The target is a BED-type domain-containing protein, possibly a single domain of it. The binder is an antibody Fv, numbered sequentially along each chain.

Target sequence: MPSTTTSKVSRWDQHGREHVVHVQKAGVQRQLTCDTCGWTRKAQFLPWLKAEEHLAQEHQATVDPSASAT

Starting design: VH: EVQLVQSGAEVKKPGESLKISCQAFGYSITDDYMEWIRQMPGQGLEWIGLINPKLGIINYNENFKGQATLSADKSSSTAYLQWSSLKASDTAMYFCARLGTSDDVDPPETYWGQGTMVTVSS VL: DVVMTQTPLSLPVTPGEPASISCTSGQSLLFSDINSLLHWYLQKPGQSPKLLIYKASNRYSGVPDRFSGSGSGTDFTLKISRVEAEDVGVYFCSQTEKPPYTFGQGTKLEIK

Predicted structure:
């Protein structure tokens, strides 16, 4: 469903594997879902930042090739 | 009772550095992000960035990268804003704030420090 | 950066009359069919800002019901149904959809 996945956060680990957290609508809130481990949580205020933290903490995925281009 | 208490006003000369403290009472700073926001005299609000004191993860406004440094000391429940090589245009009221962004509480719990006035003049 | 534009910047109001403040974002604040990450603050003279409305339309604890928020996408509105003297100050909208988080320029509400 295109309208249910409108944003994602991708980071790469030291082995070059991509890890993705999707941001999807969940009632009146946003729900984050990690493709790698199935982790989910709802976010009221800072979905982007919560996604980055999960990727860094749980998957050691901190590399963002698009950020280094800027 | 939750309270954020900031260090006192400072008068600085251009080129000097700044370190402002923000001490949290009534909760551990590891319970939520700490955000920093400044307000130049007669102007709007500018978001400087935030720190997750539990994980040490920091997100800066790109406009202030290289100037601002956020840190926290968990043992004293104190967050810090450092600013290198101040300019007159950095004259502003600097606030720390807990804006309820942990998503563990509904409604959000928001608290602001009292502000630290920083005046940069020759 | 998501630019937030407020109108008007100055809002003189007779006590007891309604007031309306507009906040327009330079990018749509997703998702349009749920509450946007758009918040309203009041900074009274000499004070730190205080949260009034969060997620477009939710009143913060202790905020009088004469304050209401609405809108989605790019257009958001704060309304005060009946202005009181204690409502004087600067009102800011704020977005937390995407870093860097940004504020509107502020609307100074004054009693005329």
């Amino acid at each position: 469903m295109p309208s249910t996945t409108t944003s994602k956060v991708s980071r790469w680990d030291q082995h070059g594997r991509e890890h993705v957290v999707h941001v999807q609508k969940a009632g009146v809130q946003r729900q984050l879902t990690c493709d790698t481990c199935g982790w989910t949580r709802k976010a009221q205020f800072l979905p982007w930042l919560k996604a980055e933290e999960h990727l860094a903490q749980e998957h050691q995925a901190t590399v963002d090739p698009s950020a280094s281009a800027t | 009772e939750v309270q954020l208490v900031q260090s006192g006003a400072e008068v600085k000369k251009p080129g000097e550095s700044l370190k402002i403290s923000c001490q949290a009472f009534g909760y551990s700073i590891t319970d939520d992000y700490m955000e920093w926001i400044r307000q130049m005299p007669g102007q709007g609000l500018e978001w400087i960035g935030l720190i997750n004191p539990k994980l040490g993860i920091i997100n800066y406004n790109e406009n202030f990268k290289g100037q601002a440094t956020l840190s926290a000391d968990k043992s004293s429940s104190t967050a810090y804003l450092q600013w290198s090589s101040l300019k007159a245009s950095d004259t502003a009221m600097y606030f720390c704030a807990r804006l309820g962004t942990s998503d563990d509480v509904d409604p959000p719990e928001t608290y602001w420090g009292q502000g630290t006035m920083v005046t940069v003049s020759s | 950066d998501v630019v937030m534009t407020q109108t008007p910047l100055s809002l003189p109001v007779t006590p007891g009359e309604p007031a309306s403040i507009s906040c327009t974002s330079g990018q749509s604040l997703l998702f349009s069919d749920i509450n946007s990450l758009l918040h309203w603050y009041l900074q009274k003279p000499g004070q730190s800002p205080k949260l009034l409305i969060y997620k477009a339309s939710n009143r913060y604890s202790g905020v009088p019901d004469r304050f209401s928020g609405s809108g989605s996408g790019t257009d958001f509105t704060l309304k005060i149904s009946r202005v009181e003297a204690e409502d004087v100050g600067v009102y800011f909208c704020s977005q937390t959809e995407k870093p860097p988080y940004t504020f509107g320029q502020g609307t100074k509400l004054e009693i005329k």

The site centres on a target loop, Gln44 to Leu46, and the following helix, which carries Pro47, Trp48, Leu49, Glu53 and Gln57. Neighbouring strands supply the positive charges of Lys25, Arg30 and Arg41, with Val28 on a nearby loop.

Every structure and binding outcome here comes from a computer prediction, and none has been measured. Each candidate is made from and compared with the parent, the best design so far.

## Candidate 1

Suppose glutamine replaces both heavy-chain Tyr33 and light-chain Phe31. The tyrosine contacts target Leu46 and Leu49 and hydrogen-bonds to Glu53, while the phenylalanine rests against target Gln24, Lys25 and Arg30. What happens to binding?

Result: Predicted binding falls sharply, and no reliable pose emerges. Losing two aromatic rings probably removes useful packing, though their contributions cannot be separated here.

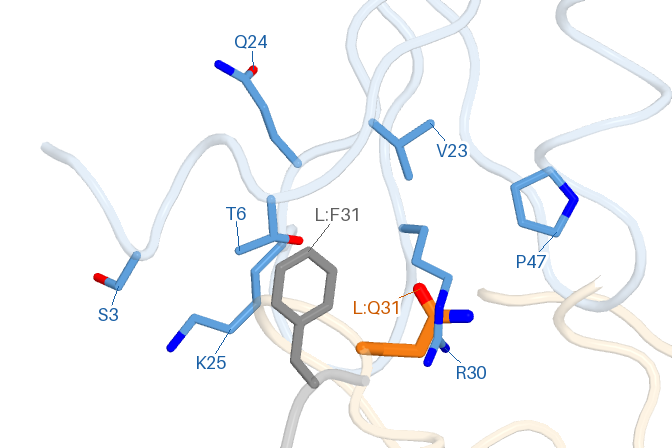
Glutamine in place of light-chain Phe31 near target Lys25 and Arg30, with the old side chain gray, the new one orange and target residues blue. Here and below, any dashes link polar atoms that lie close in one sampled model; the text goes by what most predictions agree on, which may be fewer bonds.

## Candidate 2

The light chain takes threonine in place of Phe31 and phenylalanine in place of Leu37, which contacts target Arg30, Phe45 and Pro47. Does this improve binding?

Result: No, it is predicted to bind worse. The pose is uncertain, but a rigid ring at position 37 may crowd the target loop.

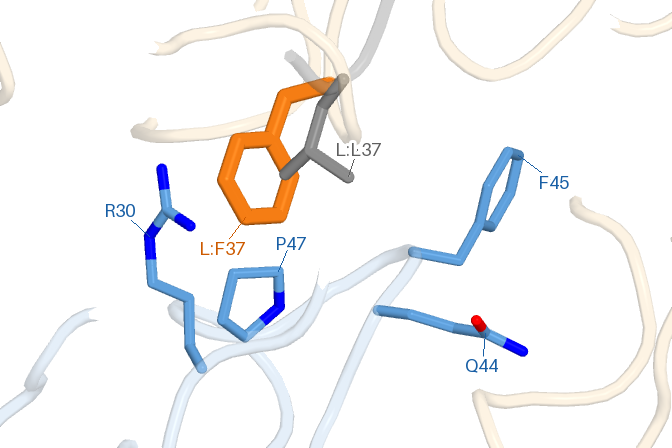
Phenylalanine in place of light-chain Leu37, with target Arg30, Phe45 and Pro47.

## Candidate 3

Valine replaces heavy-chain Asn52, which hydrogen-bonds to target Glu53, and threonine replaces light-chain Pro99, which lies against target Trp48. True or false: this candidate binds less tightly than the parent.

Result: True, predicted binding is far weaker, with no dependable pose. Valine's side chain cannot hydrogen-bond, and losing proline may loosen CDR-L3.

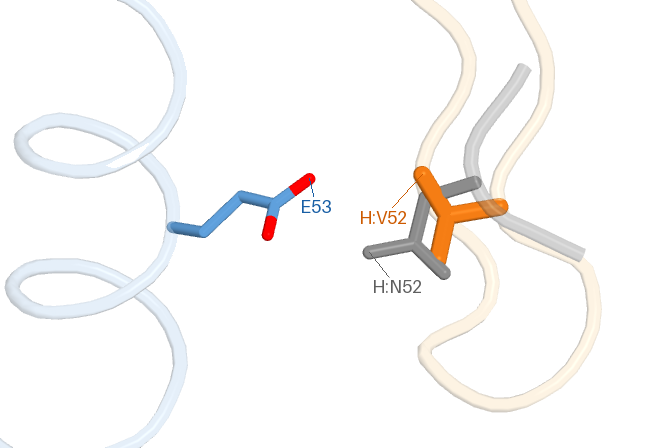
Valine in place of heavy-chain Asn52, with target Glu53.

## Candidate 4

Light-chain Phe31 lies against target Lys25 and Arg30, and light-chain Tyr101 against target Leu46. With asparagine in place of Phe31 and phenylalanine in place of Tyr101, would binding strengthen?

Result: No, predicted binding stays about the same, so the starting design remains the parent. Asn31 makes no lasting contact, while Phe101 meets target Leu46 and Leu49. Both the ring at 31 and the hydroxyl at 101 appear dispensable.

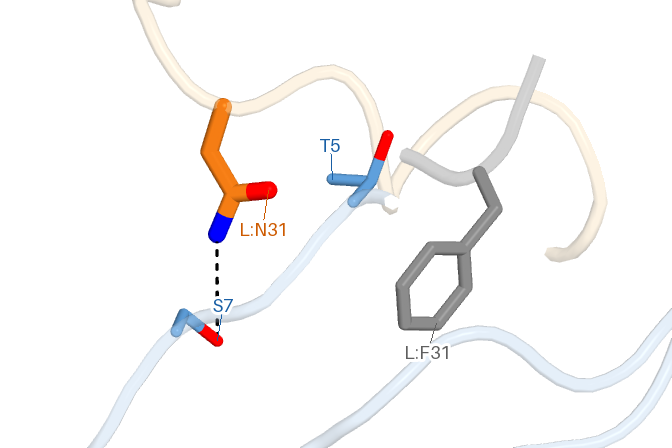
Asparagine in place of light-chain Phe31, with target Thr5 and Ser7.

## Candidate 5

In CDR-H2, heavy-chain Asn52 hydrogen-bonds to target Glu53, and heavy-chain Leu55 covers target Glu53 and Gln57. Is aspartate in place of Asn52, with phenylalanine in place of Leu55, harmful to binding?

Result: Yes, it is predicted to be harmful, and the pose is unresolved. Aspartate may repel the target glutamate, and the larger ring may fit poorly.

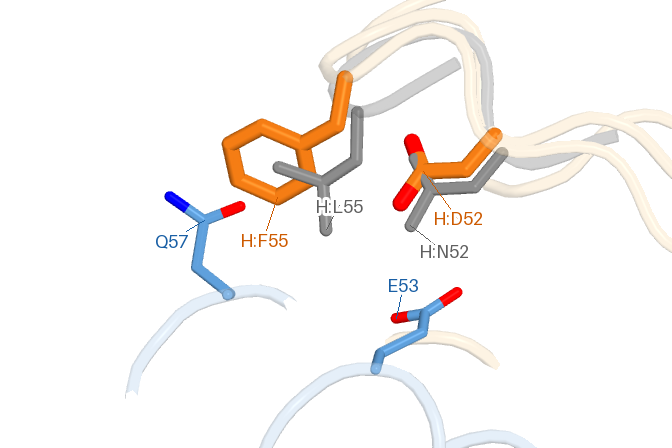
Aspartate in place of heavy-chain Asn52 and phenylalanine in place of Leu55, with target Glu53 and Gln57.

## Candidate 6

Tyrosine replaces light-chain Asp33, which forms a salt bridge with target Lys25. Glycine replaces light-chain Leu37, which contacts target Arg30, Phe45 and Pro47. What happens to binding?

Result: Predicted binding decreases, without a trustworthy pose. Losing the charge pair is a plausible cause, as is leaving position 37 with no side chain.

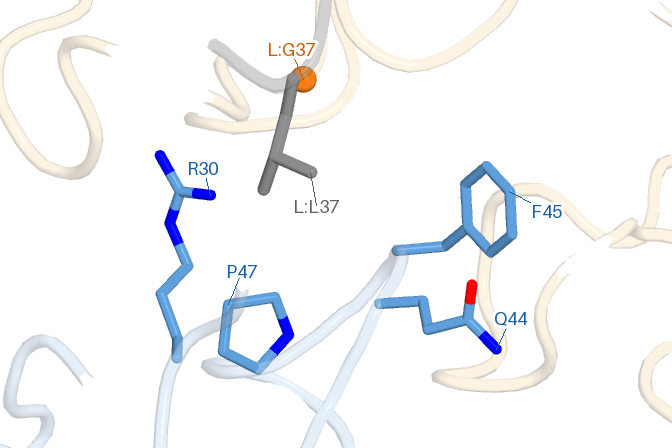
Glycine in place of light-chain Leu37, with target Arg30, Phe45 and Pro47.

## Candidate 7

Heavy-chain Leu50 contacts target Leu49, and light-chain Asn35 hydrogen-bonds through its backbone to target Arg30. Does tryptophan in place of Leu50, with tyrosine in place of Asn35, improve binding?

Result: No, it is predicted to bind much worse. No convincing pose appears, and either large ring may exceed the available space.

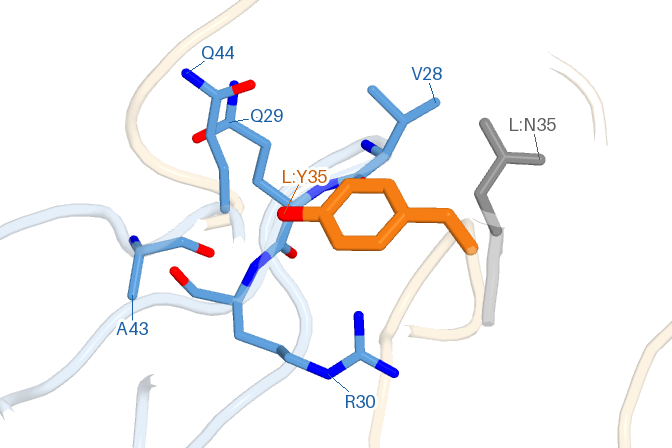
Tyrosine in place of light-chain Asn35, with target Val28, Gln29 and Arg30.

## Candidate 8

The light chain takes glycine in place of Asn35, whose backbone bonds to target Arg30, and histidine in place of Tyr101, which contacts target Leu46. True or false: this candidate binds less tightly than the parent.

Result: False, it is predicted to bind more tightly and becomes the parent. Gly35 keeps the backbone bond, which needs no side chain, and His101 only grazes target Leu46 and Leu49. Light-chain Lys98 gains contact with target Trp48, but salt bridges to target Arg30 and Arg41 disappear. The contacts do not clearly explain the gain.

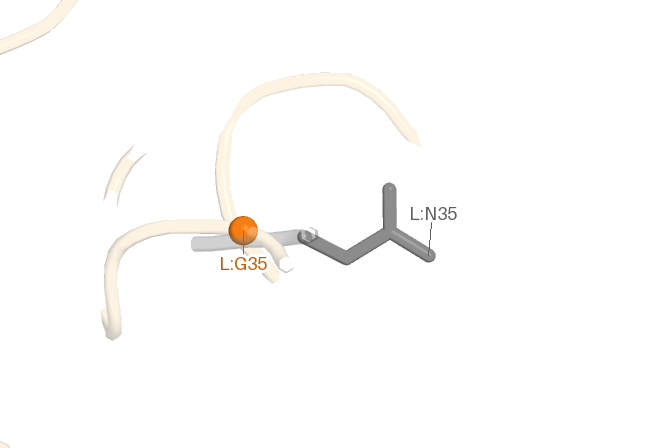
Glycine in place of light-chain Asn35, with no target residue close enough to draw.

## Candidate 9

Heavy-chain Asp106 in CDR-H3 touches target Gln44, while light-chain Leu29 has no regular target contact. With glutamate in place of Asp106 and serine in place of Leu29, would binding strengthen?

Result: Yes, predicted binding strengthens, and both mutations carry forward. Glu106 merely brushes target Gln44 and Phe45, and Ser29 makes no stable contact. The benefit may be indirect, since heavy-chain Lys54 now hydrogen-bonds to target Gln57 and heavy-chain Asn59 reaches target Trp48.

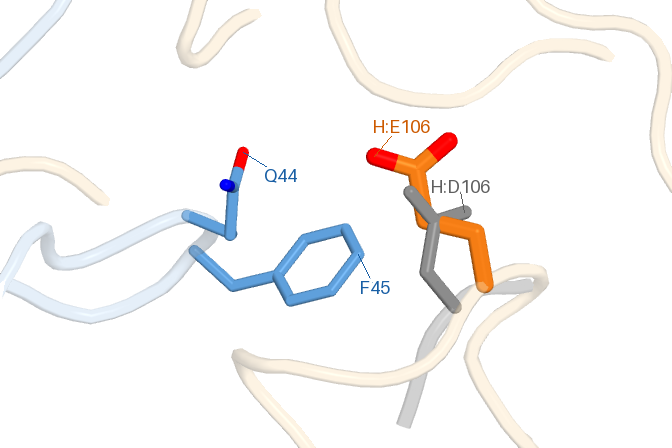
Glutamate in place of heavy-chain Asp106, with target Gln44 and Phe45.

## Candidate 10

Heavy-chain Ile57 rests on target Glu52, and light-chain Gly35 skims target Val28 and Arg30. Is valine in place of Ile57, with tyrosine in place of Gly35, harmful to binding?

Result: Yes, the predicted loss is large. Val57 contacts target Glu53, Tyr35 contacts target Val28, and the new Gln57 and Trp48 contacts vanish. Tyrosine at 35 has now accompanied two large losses, suggesting that bulk distorts CDR-L1, though it never appears alone.

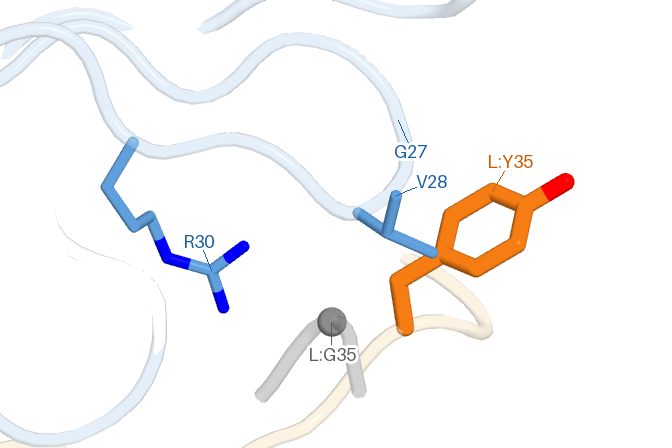
Tyrosine in place of light-chain Gly35, with target Gly27, Val28 and Arg30.

## Candidate 11

Arginine replaces light-chain Leu37, which lies against target Phe45 and Pro47. Lysine replaces light-chain Pro99, which lies against target Trp48 and Leu49. What happens to binding?

Result: Predicted binding decreases. Arg37 hydrogen-bonds to the backbone of target Val28 and Gln44 but sits near target Arg30. Lys99 keeps the Trp48 contact but approaches target Arg11. Repulsion between like charges probably outweighs the added bonds.

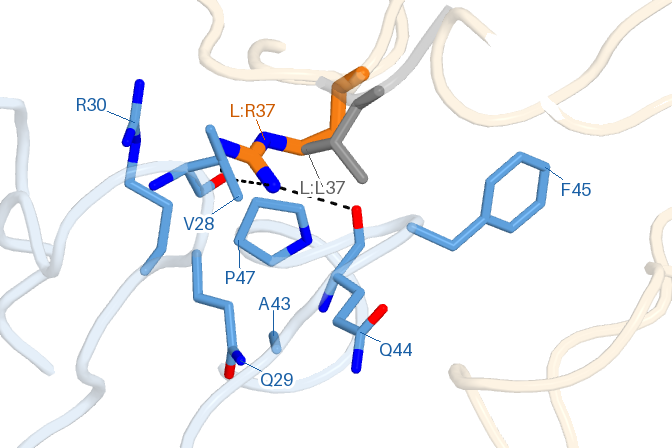
Arginine in place of light-chain Leu37, with target Val28, Arg30, Gln44 and Phe45.

## Candidate 12

Heavy-chain Leu55 covers target Glu53 and Gln57, and heavy-chain Asp104 forms a salt bridge with target Arg41. Does asparagine in place of Leu55, with arginine in place of Asp104, improve binding?

Result: No, it is predicted to bind far worse. Asn55 hydrogen-bonds to both target Glu53 and Gln57, but Arg104 finds no lasting partner. A positive charge near target Arg41 may be unfavorable, and leucine's nonpolar cover may also be missed.

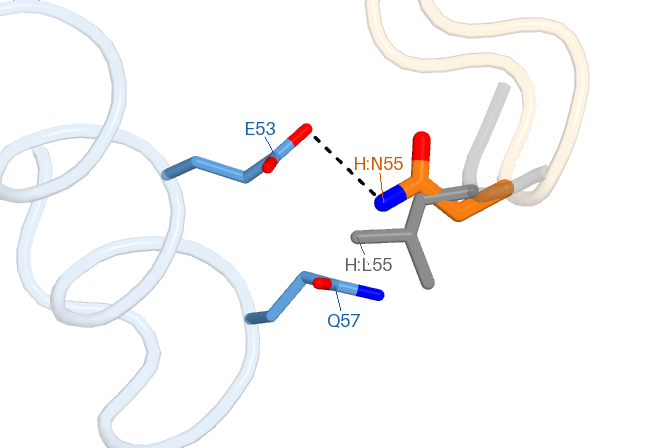
Asparagine in place of heavy-chain Leu55, with target Glu53 and Gln57.

## Candidate 13

Tryptophan replaces heavy-chain Tyr33, which contacts target Leu46 and Leu49 and bonds to the latter's backbone. Leucine replaces light-chain Phe31, which lies across target Thr5 to Ser7, Val23 to Lys25, and Arg30. True or false: this candidate binds less tightly than the parent.

Result: False, predicted binding is roughly equal, and the parent stays. Trp33 contacts target Leu49 and hydrogen-bonds to Glu53, while Leu31 loses touch with the target. With Phe31 again dispensable, the loss in candidate 1 more likely reflects the missing ring at heavy-chain 33.

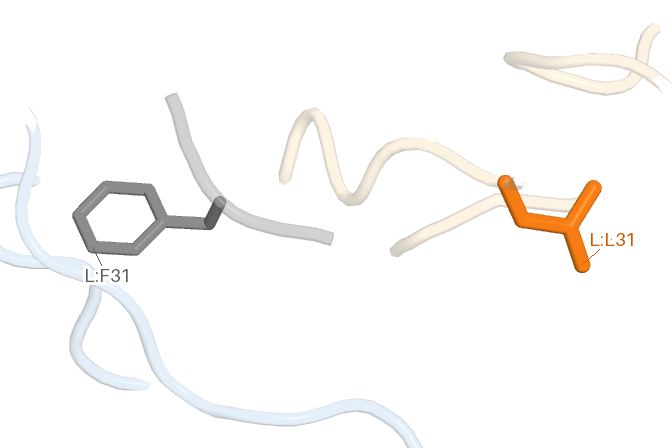
Leucine in place of light-chain Phe31, with no target residue close enough to draw.

## Candidate 14

Heavy-chain Asn59 touches target Trp48 and hydrogen-bonds to Glu52. Light-chain Lys55 touches target Phe45 and hydrogen-bonds to Gln44. With tyrosine in place of Asn59 and leucine in place of Lys55, would binding strengthen?

Result: No, it is predicted to weaken. Tyr59 keeps the Glu52 bond but trades target Trp48 for Leu49. Leu55 contacts target Gln44 and Phe45 without hydrogen-bonding. Either the lost bond or the shifted packing could be responsible.

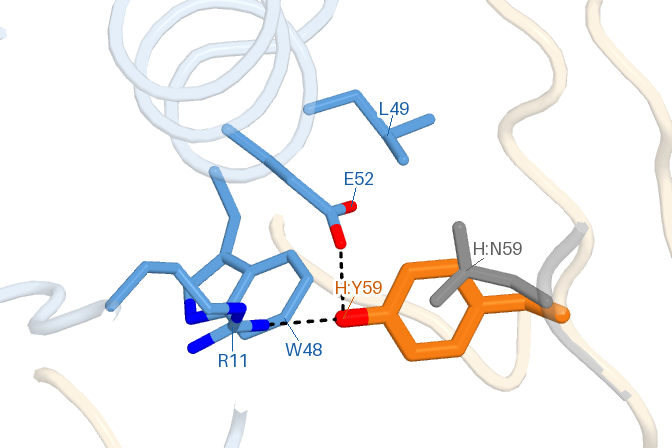
Tyrosine in place of heavy-chain Asn59, with target Trp48, Leu49 and Glu52.

## Candidate 15

Light-chain Ser36 touches target Val28 and shares a backbone hydrogen bond with it, while light-chain Leu37 contacts target Phe45 and Pro47. Is asparagine in place of both harmful to binding?

Result: No, it is predicted to help, and this becomes the parent. Asn36 preserves the Val28 contacts, Asn37 retains only Pro47, and heavy-chain Tyr33 regains its bond to target Glu53. Position 37 may prefer a compact, neutral side chain, since phenylalanine, glycine and arginine all accompanied losses, but neither asparagine earns credit alone.

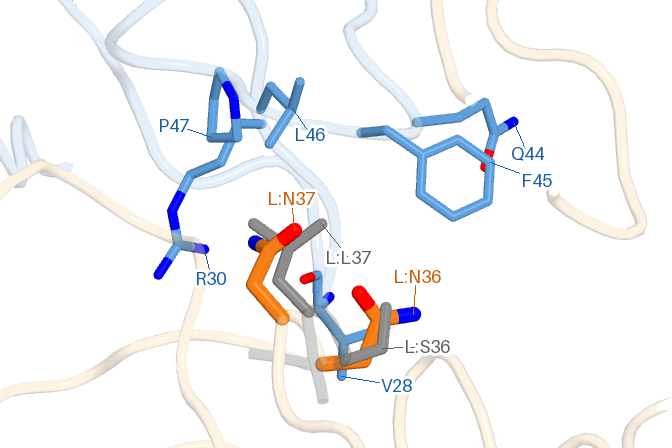
Asparagine in place of light-chain Ser36 and Leu37, with target Val28, Phe45 and Pro47.

## Candidate 16

Tyrosine replaces heavy-chain Asp104, which forms salt bridges with target Arg41 and Lys50 and bonds to the backbone of Gln44 and Phe45. Aspartate replaces light-chain Asn36, which adjoins target Val28. What happens to binding?

Result: Predicted binding holds steady, and the parent stays. Asp36 keeps the backbone bond to Val28. Tyr104 makes no persistent contact, but neighbouring heavy-chain Asp103 takes over at target Ala43 and Gln44, probably compensating.

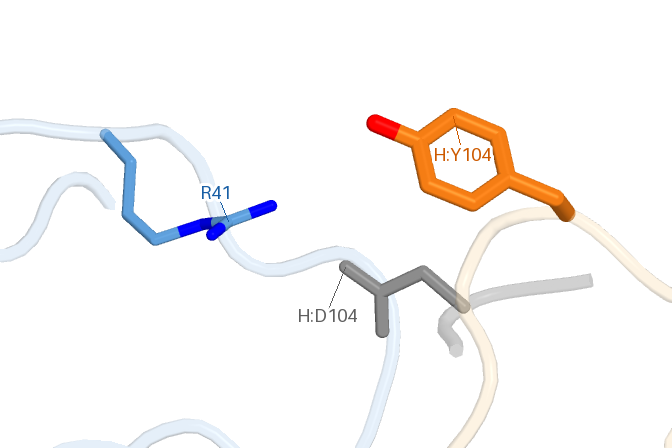
Tyrosine in place of heavy-chain Asp104, with target Arg41.

## Candidate 17

Heavy-chain Leu50 contacts target Leu49. Light-chain Asp33 forms salt bridges with target Lys25 and Arg30 and bonds to Arg30 through its backbone. Does methionine in place of Leu50, with threonine in place of Asp33, improve binding?

Result: No, it is predicted to bind worse. Met50 still meets Leu49 and Thr33 keeps the backbone bond, but both salt bridges are gone. The missing negative charge is the likelier cause, consistent with candidate 6.

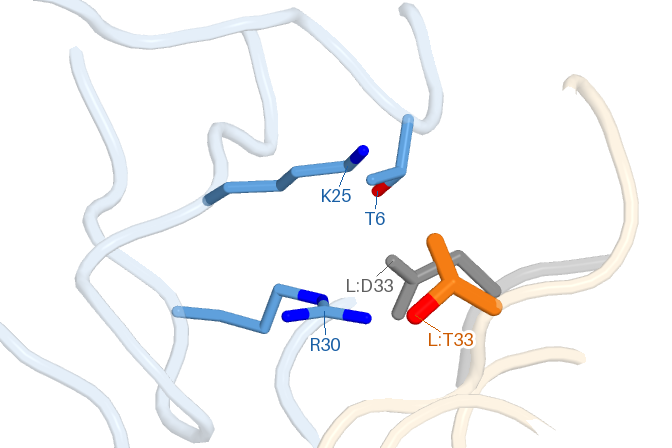
Threonine in place of light-chain Asp33, with target Thr6, Lys25 and Arg30.

## The final design

Candidate 15 is the best overall, with a confidently modelled interface and predicted binding far better than at the start. It carries heavy-chain Glu106 and light-chain Ser29, Gly35, Asn36, Asn37 and His101.

Final design: VH: EVQLVQSGAEVKKPGESLKISCQAFGYSITDDYMEWIRQMPGQGLEWIGLINPKLGIINYNENFKGQATLSADKSSSTAYLQWSSLKASDTAMYFCARLGTSDDVEPPETYWGQGTMVTVSS VL: DVVMTQTPLSLPVTPGEPASISCTSGQSSLFSDIGNNLHWYLQKPGQSPKLLIYKASNRYSGVPDRFSGSGSGTDFTLKISRVEAEDVGVYFCSQTEKPPHTFGQGTKLEIK

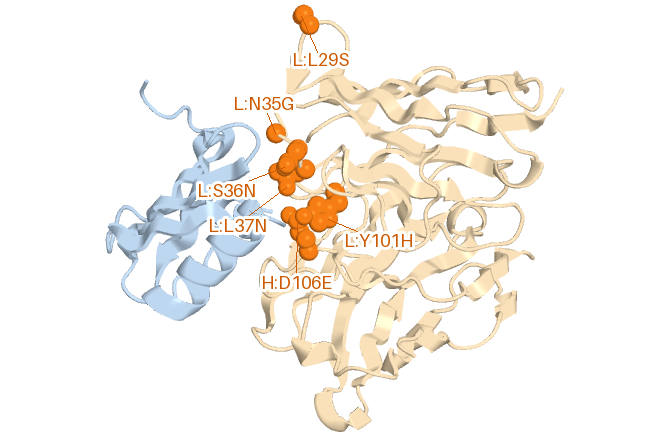
The final complex, with the target pale blue, the binder pale orange and side chains that differ from the start as orange spheres.

## What the target wants

Because mutations come in pairs, preferences at single positions are inferences. The predictions favor covering the target's hydrophobic stretch from Phe45 to Leu49. Heavy-chain Pro108 and light-chain Tyr54 meet Phe45, light-chain Pro99 meets Trp48, and heavy-chain Leu50 meets Leu49. Heavy-chain 33 suits an aromatic residue that can also hydrogen-bond to target Glu53.

Around this core, they favor acidic side chains facing the target's positive charges: light-chain Asp33 at Lys25 and Arg30, light-chain Glu97 at Arg30, and an aspartate at heavy-chain 103 or 104 near Arg41 and Lys50. In CDR-L1, glycine at 35 and asparagine at 36 and 37 fare well, while position 31 can be polar or nonpolar despite phenylalanine's many contacts.

The predictions disfavor large rings at light-chain 35 and 37 and heavy-chain 50, added positive charges beside target Arg11, Arg30 or Arg41, and an acid at heavy-chain 52 facing target Glu53.